A protein surface that mixes greasy side chains with charges and exposed backbone poses two problems at once: a binder must cover the nonpolar parts while leaving the polar groups suitable partners. The target here, an RxLR effector protein from Phytophthora, presents such a surface, formed by helices and an adjoining loop. Every structure and binding effect described below is computed, and none has been measured.

Target sequence: MKYWVSLKKSDKYVMEKLGLQGLQGQALRTHPKYKTLEKFWYKRESSELDDWFNEGLTLYGAWTRLKLDKVPSAQVMKTNEYKIYVHYVKKYDSMVYNFKNGIWQPPIEFGGTDAEIFAKVQVWAAANRPRWYVKEMLELDGLSKSELVANKFYKKFLDLTGKKP

Starting design, a 76-residue minibinder: MSRRRGREYKYEDFSPEVKEVYRRGAKILFSAYFIVTDNQDLLFDSEEEARRFLKELREIADEILLEAIEEDERRR

Predicted structure:
């Protein structure tokens, strides 16, 4: 499984090697090897997202490539494409954070919709990013504690992490 | 924003020539980052060793870009 992504093996090949050929729906999802198939899909997705970053695709570029700009707001966060977007935000943020104090900082792009910003908040919370970083990324430097908790994105970060303002 | 030698560097302020060095170098640097992080258990004995390698690589890359910036400033 570790090398199947780099060798560009198909879903059909991988499913056959796992004994999953012909399975669908619940029969597929309950099979003991389903978790291995999920790991393969995630690793393949990760490799494709590396290519997106290396070609210079911005966070908004990824949003439009995934056609999330064409999804009604009430449904966007429920889509599989949004899950892929969150994965790309994670890779992007890892690069931004890791290079914060160097000269090689990727361009920071603030998303235009609440869903785009909440994807970043979700990633920051999961990565346990420090409050100073999140405040800087949300352009909230210099705000009082009451102003910070009034910001819905920063409040969501605090709610997800249990951190104090 | 990045800070080196007490100076803040912003991509949008770079000349076209320095921007091109940045773009080429970023491709190499970020690709190396993904290779290391995706293959850490194959390439390194520990997570700490991998992080140290990436820190050293980033520091070398910073020196290269800084030289390009300084060379460009000398031409003005």
């Amino acid at each position: 499984m570790k090398y199947w992504v780099s060798l560009k093996k198909s879903d059909k090949y991988v499913m056959e090697k796992l004994g999953l050929q012909g399975l669908q729906g619940q029969a597929l999802r309950t099979h003991p090897k389903y978790k291995t198939l999920e790991k393969f899909w995630y690793k393949r997705e990760s490799s494709e997202l590396d290519d997106w970053f290396n070609e210079g695709l911005t966070l908004y570029g990824a949003w439009t490539r995934l056609k999330l700009d064409k999804v009604p707001s009430a449904q966007v966060m429920k889509t599989n494409e949004y899950k892929i977007y969150v994965h790309y935000v994670k890779k992007y943020d890892s690069m931004v954070y890791n290079f914060k104090n160097g000269i090689w900082q990727p361009p920071i792009e603030f998303g235009g919709t609440d869903a785009e910003i909440f994807a970043k908040v979700q990633v920051w919370a999961a990565a346990n990013r420090p409050r100073w970083y999140v405040k800087e990324m949300l352009e909230l430097d210099g705000l009082s504690k009451s102003e910070l908790v009034a910001n819905k994105f920063y409040k969501k970060f605090l709610d997800l992490t249990g951190k104090k303002p | 924003m990045s800070r080196r030698r007490g100076r803040e560097y912003k991509y949008e302020d770079f000349s076209p020539e320095v921007k091109e060095v940045y773009r080429r170098g970023a491709k190499i640097l970020f690709s190396a980052y993904f290779i290391v992080t995706d293959n850490q258990d194959l390439l390194f004995d520990s997570e700490e060793e991998a992080r140290r390698f990436l820190k050293e690589l980033r520091e070398i890359a910073d020196e290269i870009l800084l030289e390009a910036i300084e060379e460009d400033e000398r031409r003005r």

The target's helices contribute nonpolar F53, M95 and F99, bordered by D50, N54, K91 and N98, and its loop supplies I103 and W104. The binder's first helix lays F30, Y33 and F34 against the helical part, while residues from both of its helices surround W104. This design is the initial lead, and each candidate is built from the current lead and compared with it.

For S2->L + D38->E, the model expects binding to rise. In the binder's N-terminal loop, serine touches target G102, whereas leucine reaches the hydrophobic I103. On the first helix, D38 sits near the like charge of target D50. The longer glutamate remains near that charge, but adds a salt bridge to K91 and a hydrogen bond to S46. Neighbouring contacts also rearrange, with binder F14 meeting I103 as Y9 and D62 leave it. Either edit could account for the gain, and both are carried forward.

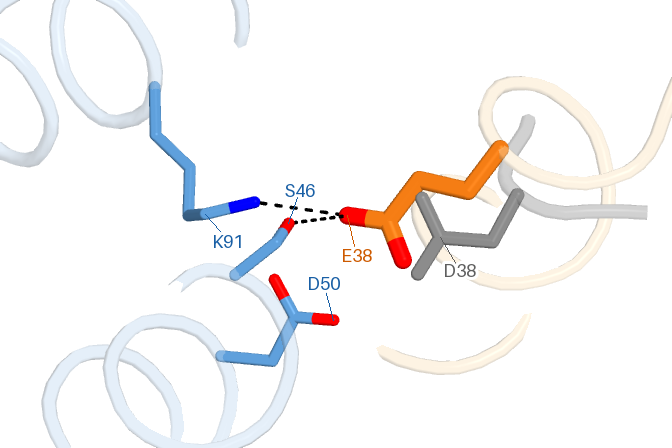
D38->E beside target S46, D50 and K91, with the old side chain in gray, the new one in orange and target residues in blue. Each close-up shows one of several predicted models, with close polar atoms joined by dashes; the text counts only contacts that most of the models share.

G25->L in the binder is likely to give a better binder than the current lead. Glycine, on the first helix, only grazes target W104, while leucine rests against it. Covering more of the indole ring probably outweighs the loss of hydrogen bonds to the backbone of target G102 and Q105, and replacing glycine may also steady the helix. The edit is kept.

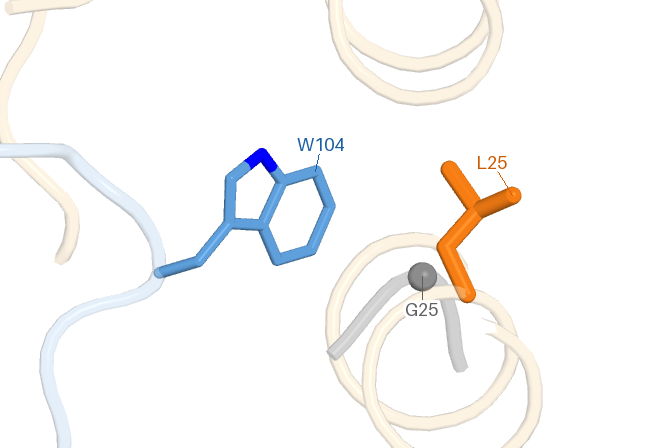
G25->L next to target W104.

Adding F30->Y to the binder should make binding tighter. Phenylalanine at this first-helix position contacts target F53, M95, F99 and W104. Tyrosine keeps the first three and forms a hydrogen bond to the backbone of W104. The likely benefit is that one side chain now serves both kinds of surface, with a ring for the nonpolar cluster and a hydroxyl for the backbone. This candidate becomes the current lead.

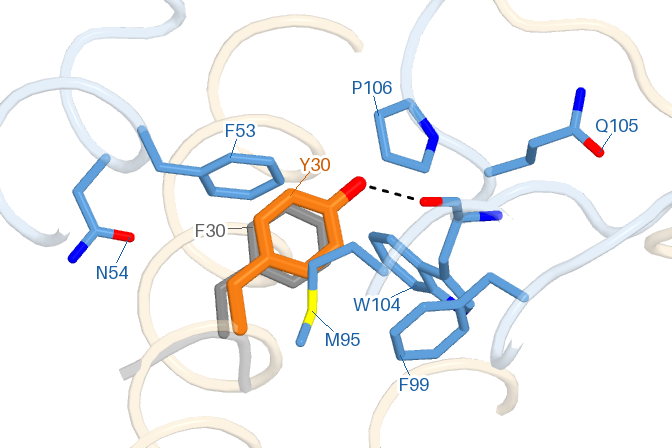
F30->Y among target F53, M95, F99 and W104.

Introduced into the binder, R23->E gives a predicted affinity that is conserved. Neither side chain at this first-helix position makes a lasting contact with the target, which may be why even a charge reversal matters so little. The lead retains arginine.

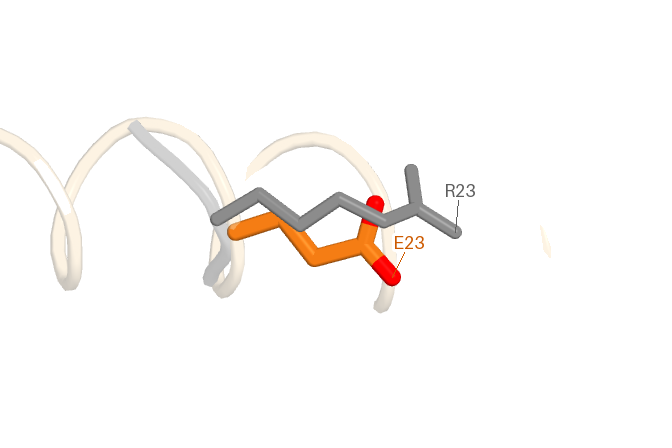
R23->E, with no target residue near enough to be drawn.

For Q40->R, the model expects binding to hold. Glutamine, late in the first helix, has no regular partner on the target, and the added positive charge finds none either. The edit is set aside.

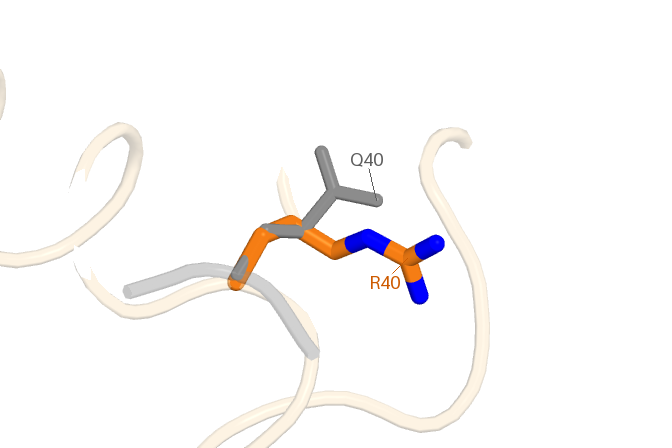
Q40->R, with no target residue within drawing range.

With E59->D, the binder is likely on par with the current lead. This edit shortens an acidic side chain on the second helix. Although the adjacent binder residue R58 engages the target, neither acid does, and E59 stays.

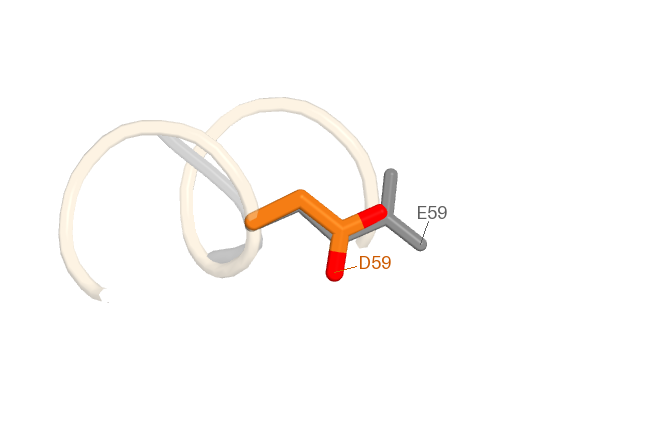
E59->D, shown without target residues because none lies close by.

Adding T37->S + E59->D should make binding no different. The first edit removes a methyl group on the first helix, and the second again shortens the acid. Both positions lack persistent target contacts before and after, so there seems little to gain or lose. Neither edit is kept.

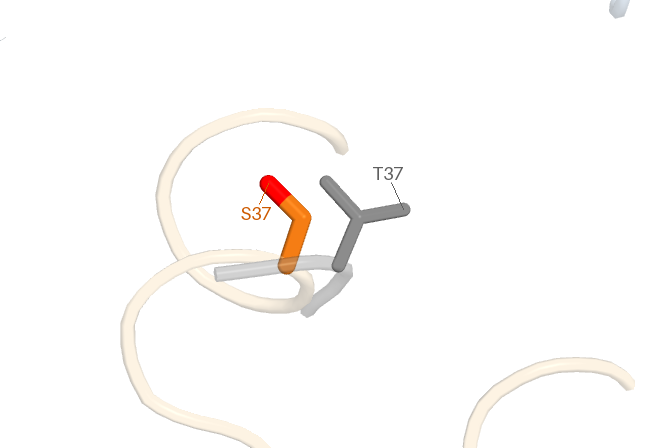
T37->S, with no target residue close enough to appear.

Introduced into the binder, E38->Q leaves the modelled affinity about the same. Glutamate pairs with target K91 but lies near the negative D50. Neutral glutamine gives up both the salt bridge and the repulsion, and hydrogen-bonds to S46 and D50 instead. These effects appear to balance, suggesting that the salt bridge is replaceable. The lead keeps E38.

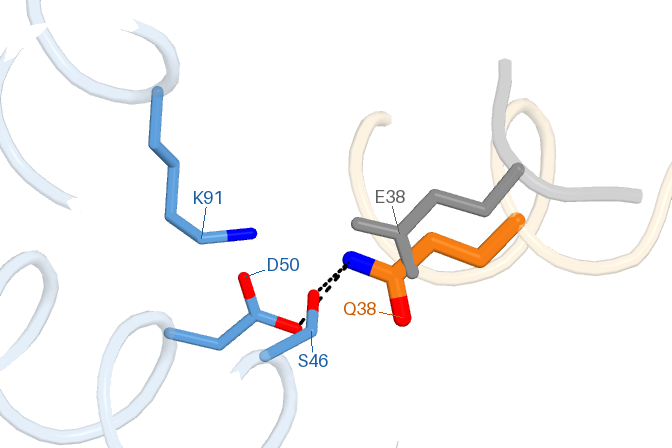
E38->Q near target S46, D50 and K91.

For F14->R, the model expects binding to fall. Phenylalanine, in the loop before the binder's first helix, lies against target I103, a contact that arginine fails to maintain. The binder also shifts on the target, and its M1, L2 and K27 lose their contacts with N101, I103 and N54, respectively. A charged side chain is probably a poor cover for isoleucine, and F14 is retained.

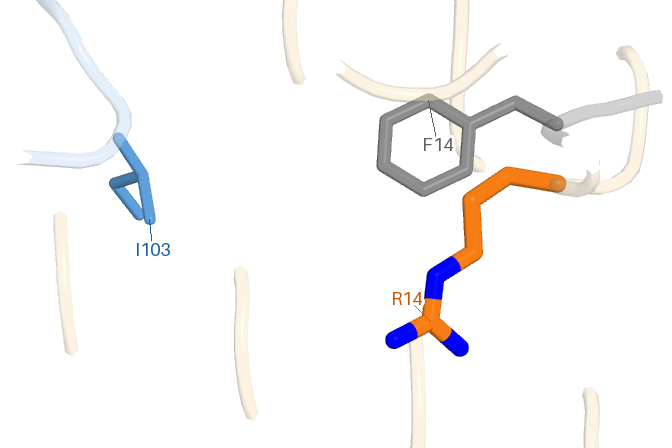
F14->R beside target I103.

Y30->I is likely to give a far poorer binder than the current lead. Tyrosine contacts target F53, M95 and F99 and bonds to the W104 backbone; with isoleucine, the model cannot place the binder reliably, so no new contacts can be described. Isoleucine is hydrophobic but short and branched, which suggests that shape and reach matter here. The edit is dropped.

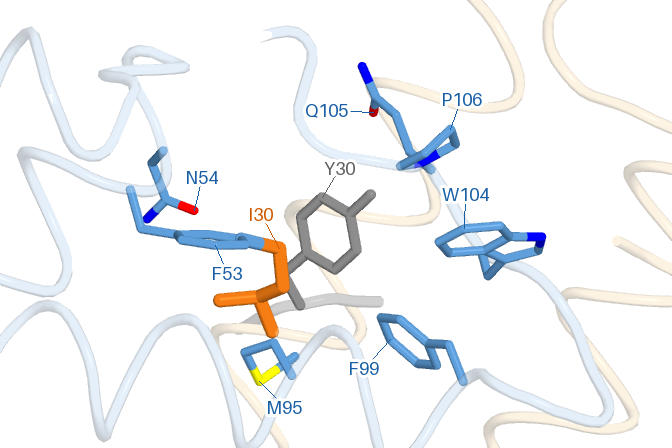
Y30->I in the vicinity of target F53, M95, F99 and W104.

Adding F34->Y should make binding weaker. Phenylalanine on the first helix sits against target D50, F53 and M95. Tyrosine gains a hydrogen bond to the K91 backbone but keeps only M95 of those partners. The binder also loses the E38 salt bridge to K91 and the L29 contact with F99. Accommodating the hydroxyl seems to displace the ring, so the substitution that helps at position 30 is a net cost here. F34 stays.

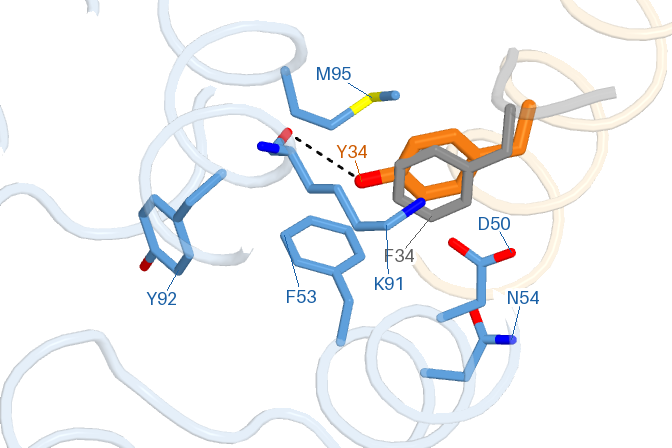
F34->Y among target D50, F53, K91 and M95.

Introduced together, L25->S + Y30->L give a predicted affinity that is severely compromised. The edits remove the leucine covering target W104 and the ring contacting F53, M95 and F99, and no dependable bound arrangement emerges. The result with isoleucine makes position 30 a plausible cause, but the two effects cannot be separated. Both edits are discarded.

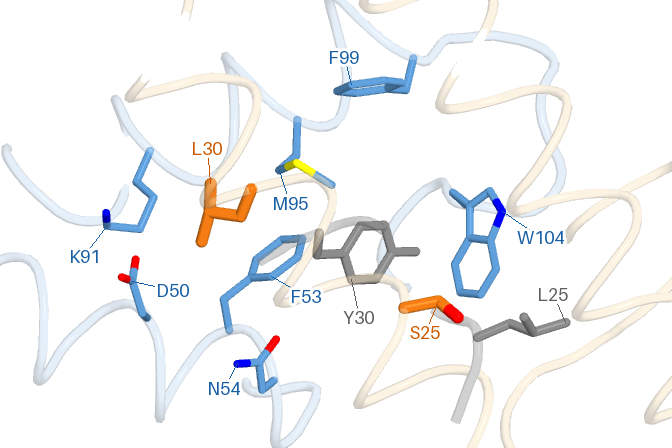
Y30->L + L25->S, with target F53, M95, F99 and W104 among the residues drawn.

For L25->F, the model expects binding to stay level. Phenylalanine lies against target W104 as leucine does, and binder L65 picks up a contact with I103. Leucine apparently covers the indole well enough that a larger ring adds little, and it remains in the lead.

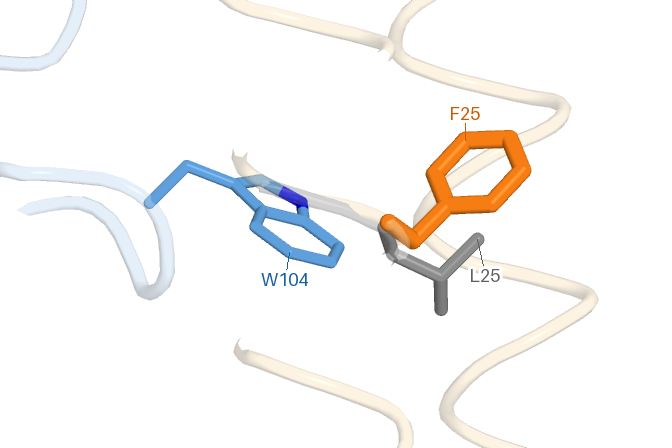
L25->F next to target W104.

The L2->F binder is likely on par with the current lead. Both side chains reach target I103 from the N-terminal loop, and binder L65 again gains contact with that residue. Either nonpolar shape seems to serve, and the edit is not adopted.

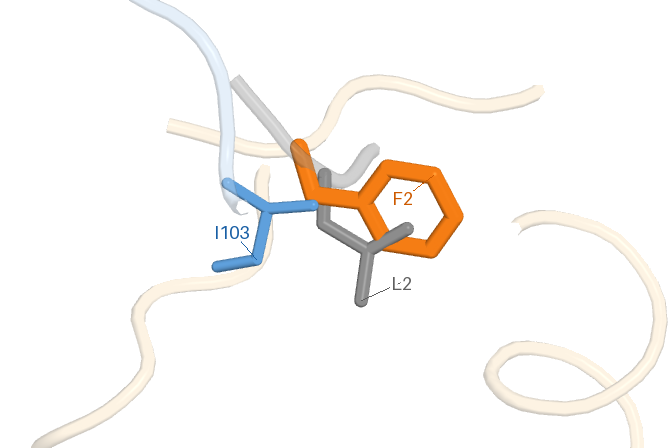
L2->F beside target I103.

Adding F34->V + L65->M should make binding much weaker. Valine loses the contact that phenylalanine makes with target F53 and only brushes D50 and M95. On the second helix, methionine preserves leucine's contact with W104. The space left at position 34 is the likelier cause, although neither edit is tested alone. The lead is unchanged.

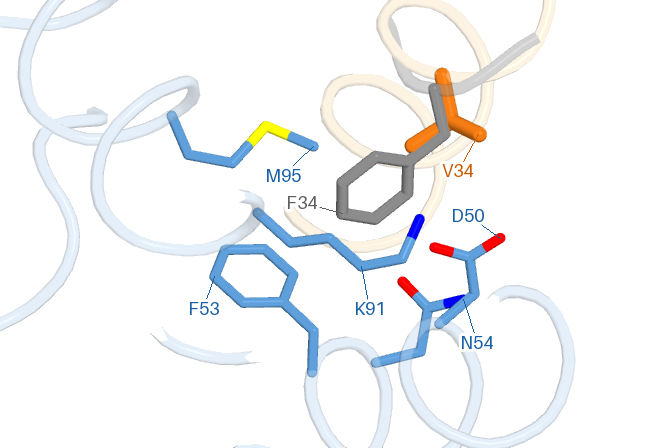
F34->V near target D50, F53 and M95.

Introduced into the binder, Y30->S gives an expected affinity that is greatly reduced, and the model finds no convincing placement on the target. Serine has a hydroxyl but lacks the ring that contacts target F53, M95 and F99 and carries tyrosine's hydroxyl out to W104. This supports the inference that the ring is the main requirement. Y30 is retained.

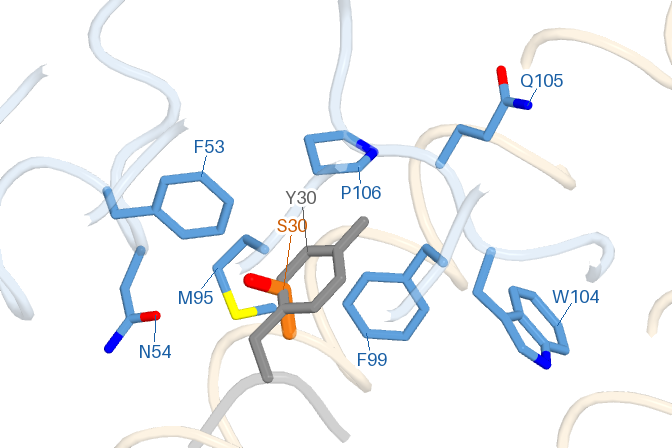
Y30->S in the vicinity of target F53, M95, F99 and W104.

For L25->V, the model expects binding to hold. The smaller valine still rests on target W104, and binder L65 gains contact with I103. Since valine, leucine and phenylalanine fare alike, a nonpolar contact here seems to matter more than its exact size. L25 stays.

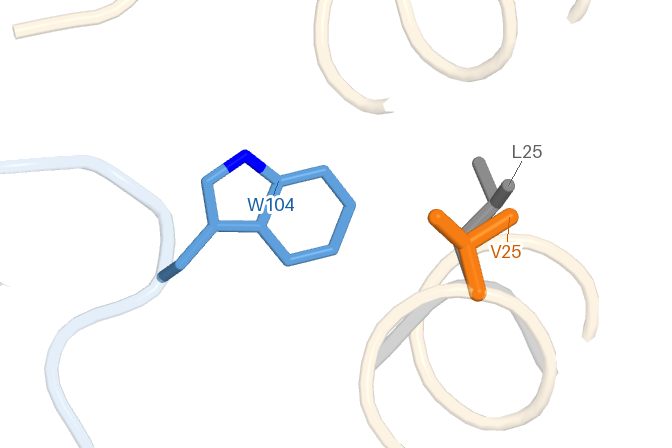
L25->V next to target W104.

The best design overall carries S2->L + G25->L + F30->Y + D38->E. It is predicted to bind far better than the starting design, and its interface is modelled with confidence.

Final sequence: MLRRRGREYKYEDFSPEVKEVYRRLAKILYSAYFIVTENQDLLFDSEEEARRFLKELREIADEILLEAIEEDERRR

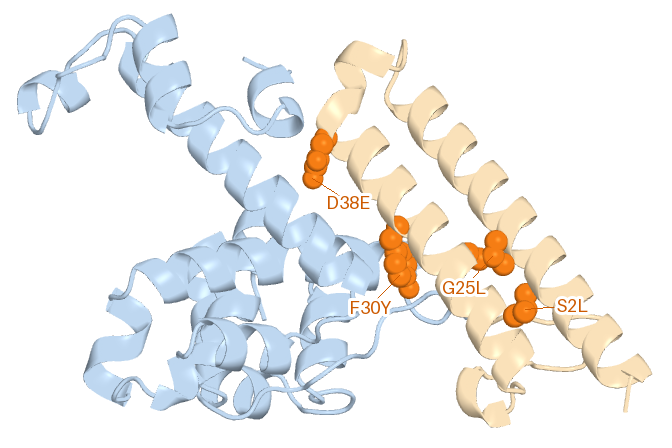
The final complex, with the target in pale blue, the binder in pale orange and side chains that differ from the start as orange spheres.

Against this target, the predictions favor two aromatic anchors on the binder's first helix. Position 30 does best with tyrosine, covering target F53, M95 and F99 while bonding to the W104 backbone, and position 34 does best with phenylalanine. Target W104 calls for a nonpolar side chain at binder position 25, with latitude in size, alongside contacts from Y22, A26, L29, A61 and L65. Target I103 is well served by F14 and by leucine or phenylalanine at position 2. At the polar edge, glutamate and glutamine suit position 38 equally, while the edits tried at 23, 37, 40 and 59 offer no predicted gain. The predictions argue against glycine at 25, arginine at 14, losing the ring at 30, and adding a hydroxyl at 34 or, less certainly, shrinking that side chain.